# Side-chain swaps in a minibinder against a Gudongella DUF4364 protein

The starting design is a 64-residue helical minibinder whose first and third helices lie against a mostly helical patch of its target, a DUF4364 family protein from Gudongella. All structures and outcomes described here come from computational prediction, and none has been tested experimentally.

Target sequence, possibly one domain of the protein: MFQGMSEDTALQRLILLKITSSSMSNITNTKISEAAIENFDMNFFQVQQHLSELTESGFLASSKFGGEVTYSITDAGDSILELFKDKLSDQISSLVESLFITSGQLQGADASYFLSETGEYSVDLVLTERGLTIFRLTLSIPDEIQAKKICSNWKLEPSNIFGKIMKIIDPV

Starting design: SEEDRRRILQKLQDLLDAKDRGELTNEEVKEEEEKIRKELEVIGSPDLMSIFEFFVEYFGAKEN

Here is the predicted structure of the unmutated complex.
Amino acid sequence: MFQGMSEDTALQRLILLKITSSSMSNITNTKISEAAIENFDMNFFQVQQHLSELTESGFLASSKFGGEVTYSITDAGDSILELFKDKLSDQISSLVESLFITSGQLQGADASYFLSETGEYSVDLVLTERGLTIFRLTLSIPDEIQAKKICSNWKLEPSNIFGKIMKIIDPV
Amino acid sequence: SEEDRRRILQKLQDLLDAKDRGELTNEEVKEEEEKIRKELEVIGSPDLMSIFEFFVEYFGAKEN
Repeated sequence: MFQGMSEDTALQRLILLKITSSSMSNITNTKISEAAIENFDMNFFQVQQHLSELTESGFLASSKFGGEVTYSITDAGDSILELFKDKLSDQISSLVESLFITSGQLQGADASYFLSETGEYSVDLVLTERGLTIFRLTLSIPDEIQAKKICSNWKLEPSNIFGKIMKIIDPV
Repeated sequence: SEEDRRRILQKLQDLLDAKDRGELTNEEVKEEEEKIRKELEVIGSPDLMSIFEFFVEYFGAKEN
């Protein structure tokens, strides 16, 4: 086997791992395939073979939702990405990340609060992706300084906070 | 253990870096891979073994 062919296969599999890792939630086979074909010169059969082997090797976890296969990255898959990060160029990594962040940044991370009729502050934390609300959390907070701080923290690290919440609610 | 995981991943990273810099012959890479494989057999982590097998298949010593 030529080393160049082996590295091309490895690069394609690393790209698919990166696509899957960059999604905040489980991602469908269809969405992974569209991203790979449109941006990275893969064909549908290559993508299906790679996804199958990555799953069999334990780097991806698959499940069915609504009759469609979805994927998430495993801890082993994350380790592969970290170990071989230098094999992905900065351009490839940035392109993949931009597919999941509007305008090169997570858009629609909103936070607000108002004084409610109860005398407490109603705090509303929102994450929107591609025009869709994917997360909303409403809190009742008695102290205005605390309410402001919660809103500021949310706006600073919305993806990190959301990811931690999802790991608690839907552990891998 | 987490300490075993960090140690093995660091060894793989060091081996990859040395190979990419051209500092190792193919035989030296094979020797280091075998040492790591023996450590992994003692550790018994399926996840680490899968990571190692990915390394060997795609980035390890050449097969002739």

The binder's first helix runs along the target from D75 to K87, with hydrogen bonds from R5 at one end, a salt bridge from D20 at the other, and leucines between. Its third helix brings I51, F54, F55, Y58 and F59 against a largely nonpolar surface that includes the target's A10, L14, I80 and F84. Each candidate is built on and compared with the best design so far, called the reference.

## L12->K and K62->L

The binder's L12, in the first helix, packs against target L83, while its loop residue K62 has no stable contact. With both swaps, predicted binding is sharply reduced. The candidate has no reliable pose. A charge on a hydrophobic contact is a plausible cause, though the swaps are not tested separately.

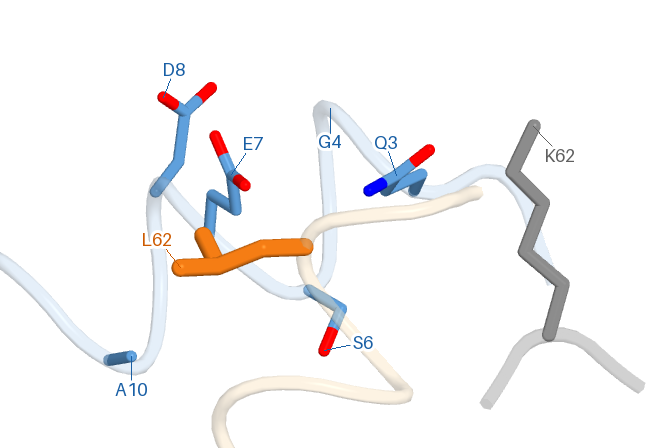
K62->L is laid onto the reference pose near target S6, E7, D8 and A10, with the old side chain gray, the new one orange and target residues blue. Dashes in these pictures mark polar contacts in a single prediction; the text counts only contacts that most of the models share.

## L12->F

Here the leucine facing target L83 becomes aromatic, and the modelled interaction gets weaker. F12 still touches L83 but finds no further partner, suggesting that leucine's shape suits this spot better than a larger, flat ring.

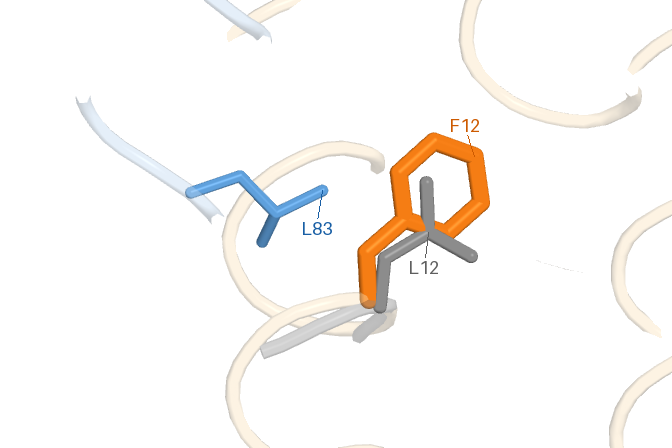
L12->F is shown beside target L83.

## R5->P

Early in the binder's first helix, R5 hydrogen-bonds to target S79 and the backbone of D75. Predicted affinity decreases with proline. P5 makes no lasting contact: it cannot donate hydrogen bonds, and it may also disturb the helix.

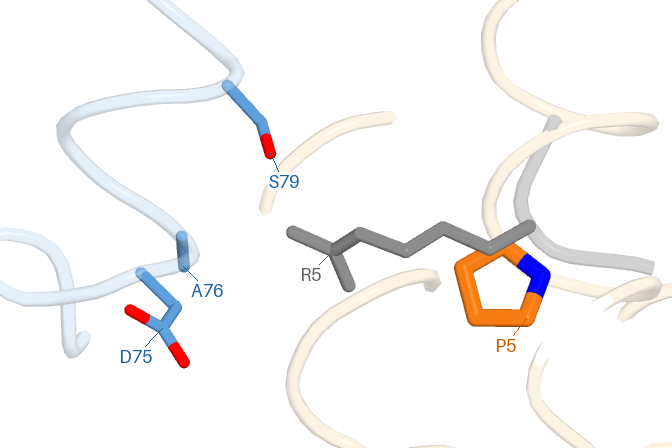
R5->P is shown with target D75, A76 and S79.

## S50->K and F59->Y

In the binder's third helix, S50 hydrogen-bonds to the backbone of target S57 and touches target F59, while the binder's own F59 rests on A10, F84 and K87. The modelled interface improves, and this candidate becomes the reference.

K50 gives up the hydrogen bond and packs on both S57 and F59, probably through its long aliphatic stem. Y59 keeps the same partners while adding a hydroxyl. Either swap could account for the gain.

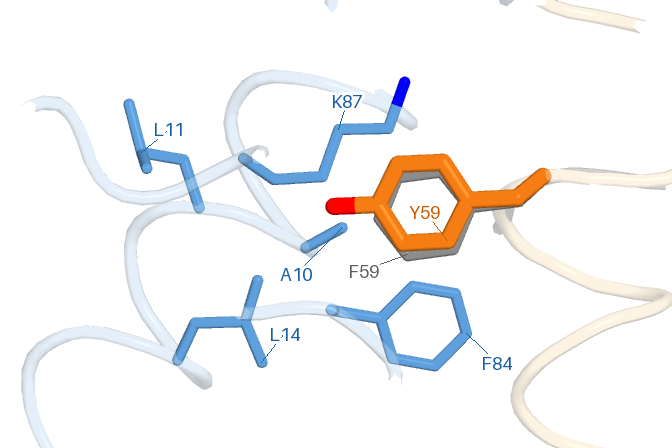
The binder's F59->Y is shown among target A10, L11, L14, F84 and K87.

## E2->S and D47->E

The binder's E2, near its N-terminus, has no regular target partner, and D47 in the third helix touches target A76. The candidate is expected to be a stronger binder, so both swaps are carried forward. S2 stays off the interface and E47 still touches A76, leaving the gain unexplained by contacts.

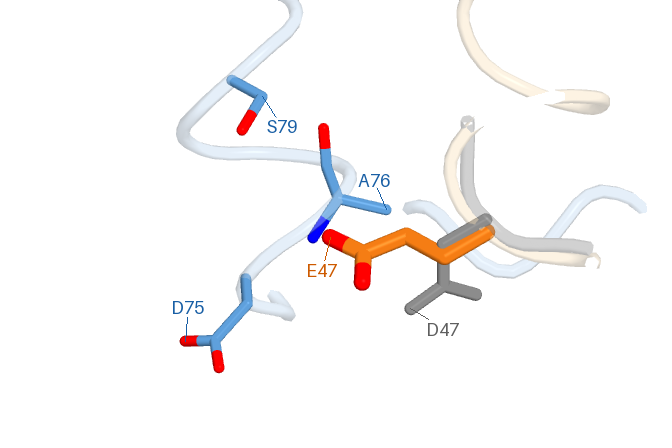
D47->E is shown near target D75, A76 and S79.

## Y58->F

The binder's Y58, late in the third helix, packs on target T9 and A10 and hydrogen-bonds to R13. Removing its hydroxyl makes the modelled interaction much weaker.

F58 loses T9 and R13 and now touches A10, F84 and K87. Nearby, the binder's F54 loses target L14, and Y59 loses A10. The hydrogen bond probably holds the ring in a position that lets its neighbors pack properly.

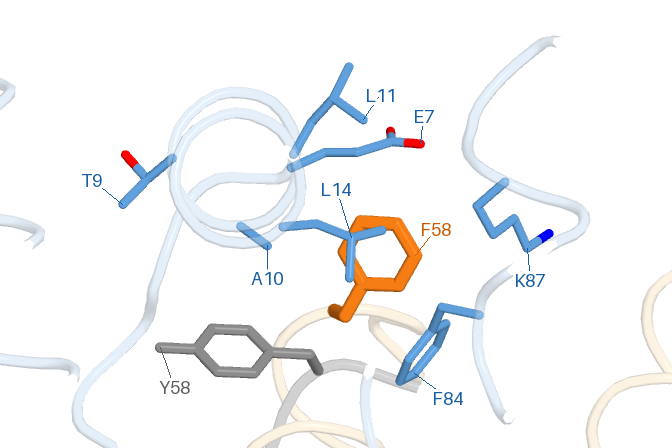
Y58->F is shown with target T9, A10, L14, F84 and K87.

## L9->F and D20->E

On the binder's first helix, L9 lies against target S79 and D20 forms a salt bridge with K87. Predicted affinity decreases steeply.

F9 reaches E82 as well as S79, and E20 keeps the bridge. However, the binder's I51 loses target A76, and its D17 moves away from the like-charged D86. The larger side chains may shift the binder enough to outweigh any local benefit.

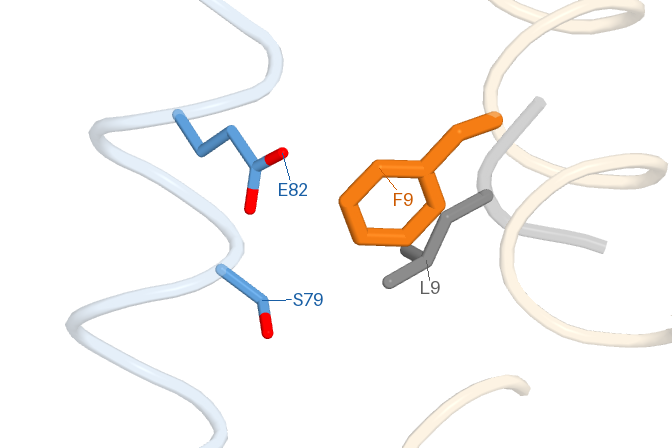
L9->F is shown beside target S79 and E82.

## K50->A

The binder's K50 spans target S57 and F59. When it is shortened to alanine, predicted binding is reduced. A50 retains only F59, which suggests that reaching S57 matters, although it does not show that lysine alone caused the earlier gain over serine.

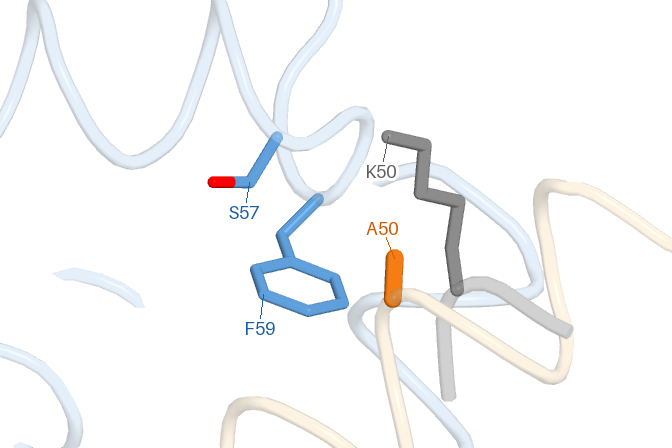
K50->A is shown with target S57 and F59.

## R21->N and Y59->F

The binder's R21, in the first helix, makes no consistent contact, while Y59 in the reference touches target A10, L14, F84 and K87. The modelled interface deteriorates markedly.

N21 also has no partner and the restored phenylalanine keeps all of tyrosine's, so contacts offer no explanation. The hydroxyl may matter, or asparagine may destabilize the helix.

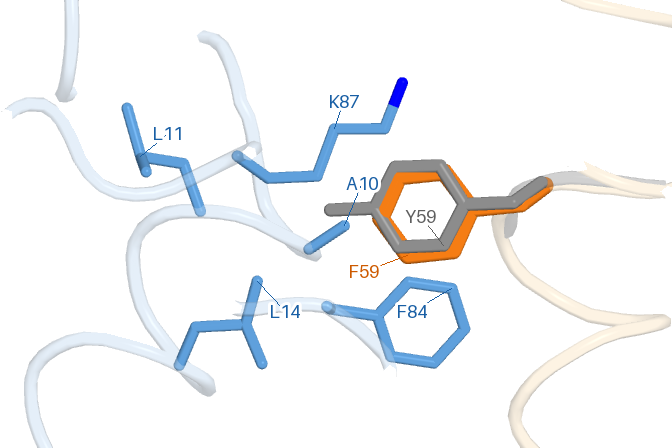
Y59->F is shown among target A10, L11, L14, F84 and K87.

## E47->K and F54->A

The binder's E47 touches target A76, and F54, in the middle of the third helix, nests among target L14, F59, I80 and F84. This candidate is expected to be a far weaker binder. No dependable pose emerges. Removing the ring probably leaves a hydrophobic cavity, though the charge reversal may contribute.

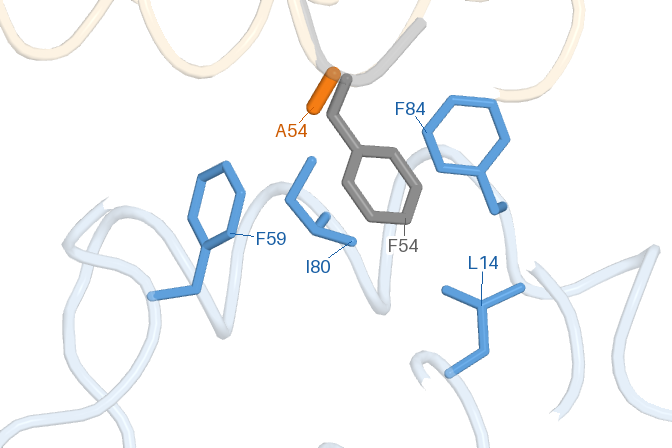
F54->A is laid onto the reference pose among target L14, F59, I80 and F84.

## K50->S and F54->M

These swaps alter the binder's K50, which lies on target S57 and F59, and F54 in the adjacent hydrophobic pocket. Predicted binding is greatly reduced, and the binder's placement is uncertain. Serine was compatible with the starting pose, so the likelier cause is that flexible methionine cannot fill the pocket as a ring does.

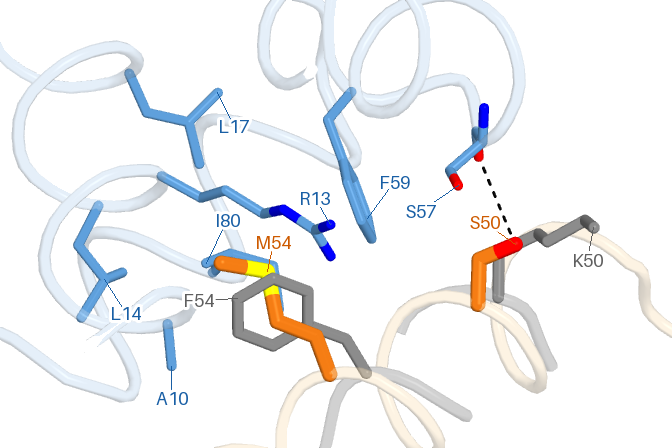
F54->M and K50->S are shown with target R13, L14, S57, F59 and I80.

## K50->M and Y58->M

Methionine replaces both the binder's K50, on target S57 and F59, and Y58, which touches T9 and A10 and bonds to R13. The modelled interaction gets considerably weaker.

M50 keeps only F59, and M58 keeps its packing but not the hydrogen bond. These losses echo K50->A and Y58->F, so both may contribute.

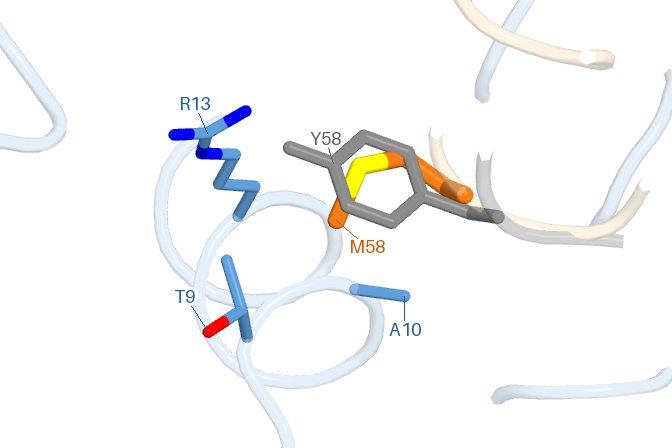
Y58->M is shown beside target T9, A10 and R13.

## L12->M and E47->Q

The binder's L12 rests on target L83, and its E47 on A76. With these conservative swaps, predicted affinity decreases by a wide margin. Both contacts persist, leaving the cause unclear: leucine's branched shape, glutamate's charge or both could be involved.

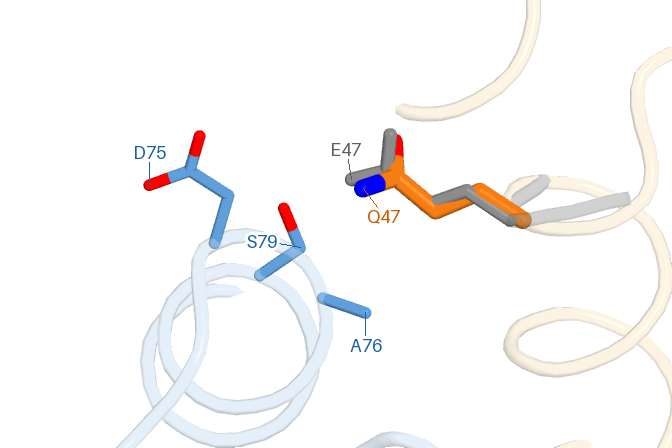
E47->Q is shown near target D75, A76 and S79.

## Y58->H

Histidine replaces the binder's Y58, the partner of target T9, A10 and R13. Predicted binding is improved, and the candidate becomes the reference.

H58 preserves both the packing and the hydrogen bond, and the binder's E57 gains a salt bridge with R13. Unlike phenylalanine or methionine, histidine offers a ring nitrogen that can accept a hydrogen bond, and its smaller size than tyrosine may let R13 settle within reach of E57.

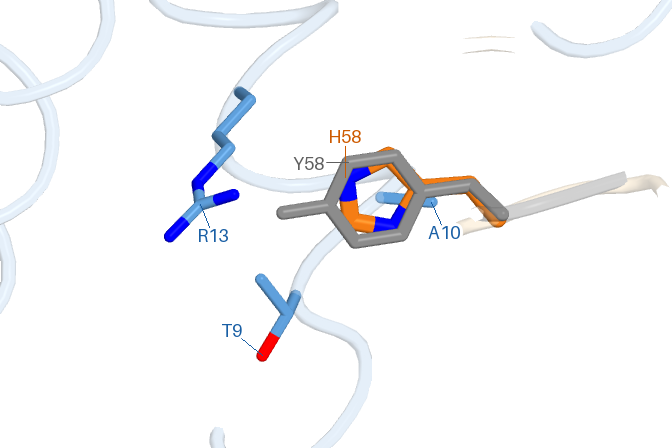
Y58->H is shown beside target T9, A10 and R13.

## F54->Y

In the new reference, the binder's F54 touches target R13, L14, F59, I80 and F84. Adding a hydroxyl makes the modelled interface deteriorate severely. Y54 loses R13 and L14, suggesting that the pocket has neither room nor a partner for a polar tip, and that the ring is displaced.

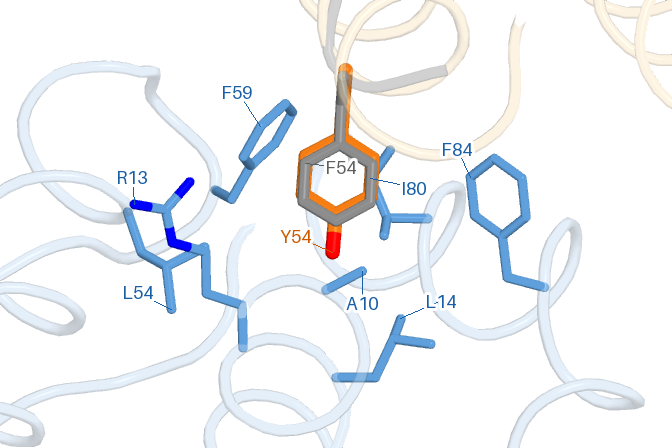
F54->Y is shown among target R13, L14, F59, I80 and F84.

## Q13->L and F55->L

The binder's Q13, in the first helix, packs on target L83, and F55, in the third, on F84. The modelled interaction gets much weaker, and no trustworthy pose is found. Losing the aromatic contact with F84 may be responsible, but its effect cannot be separated from that of replacing glutamine.

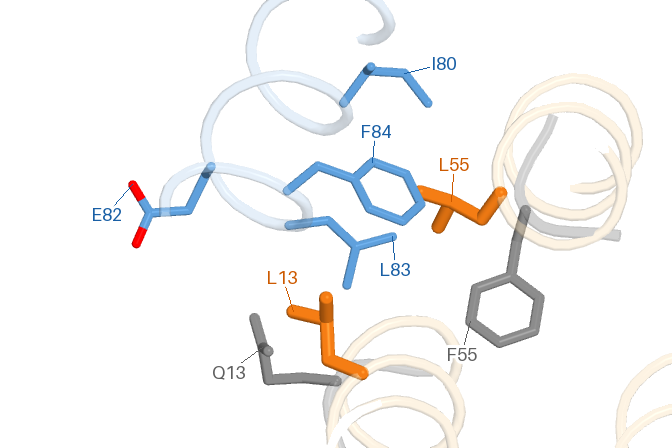
Q13->L and F55->L are laid onto the reference pose near target I80, E82, L83 and F84.

## The final design and the target's preferences

The best design overall is the Y58->H candidate, which also carries E2->S, D47->E, S50->K and F59->Y. Its interface is modelled with confidence, and it is expected to be a far stronger binder than the start.

Final design: SSEDRRRILQKLQDLLDAKDRGELTNEEVKEEEEKIRKELEVIGSPELMKIFEFFVEHYGAKEN

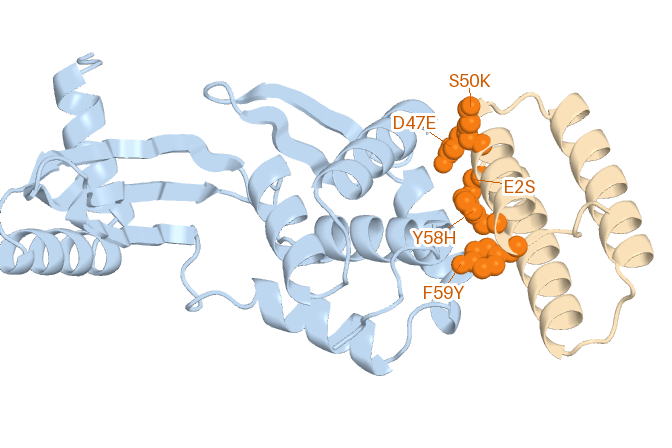
The final complex is shown with the target pale blue, the binder pale orange and side chains that differ from the start as orange spheres.

The predictions favor a closely fitted hydrophobic center with polar anchors around it. Binder position 54 wants phenylalanine in the pocket formed by target L14, F59, I80 and F84, and position 12 wants leucine against L83. Position 58 needs a side chain that packs on T9 and A10 while hydrogen-bonding to R13, best supplied by histidine with E57 alongside. Arginine at 5 anchors the first helix to D75 and S79, and lysine at 50 covers target S57 and F59.

The binder's L9, Q13, D20, E47, F55 and Y59 are also worth keeping, although the evidence comes only from paired swaps. The predictions argue against proline at 5, added bulk at 12, alanine at 50, a smaller or polar-tipped residue at 54, and a nonpolar one at 58. Near this interface even a hydroxyl matters: adding one at 54 is as clearly disfavored as removing tyrosine's at 58.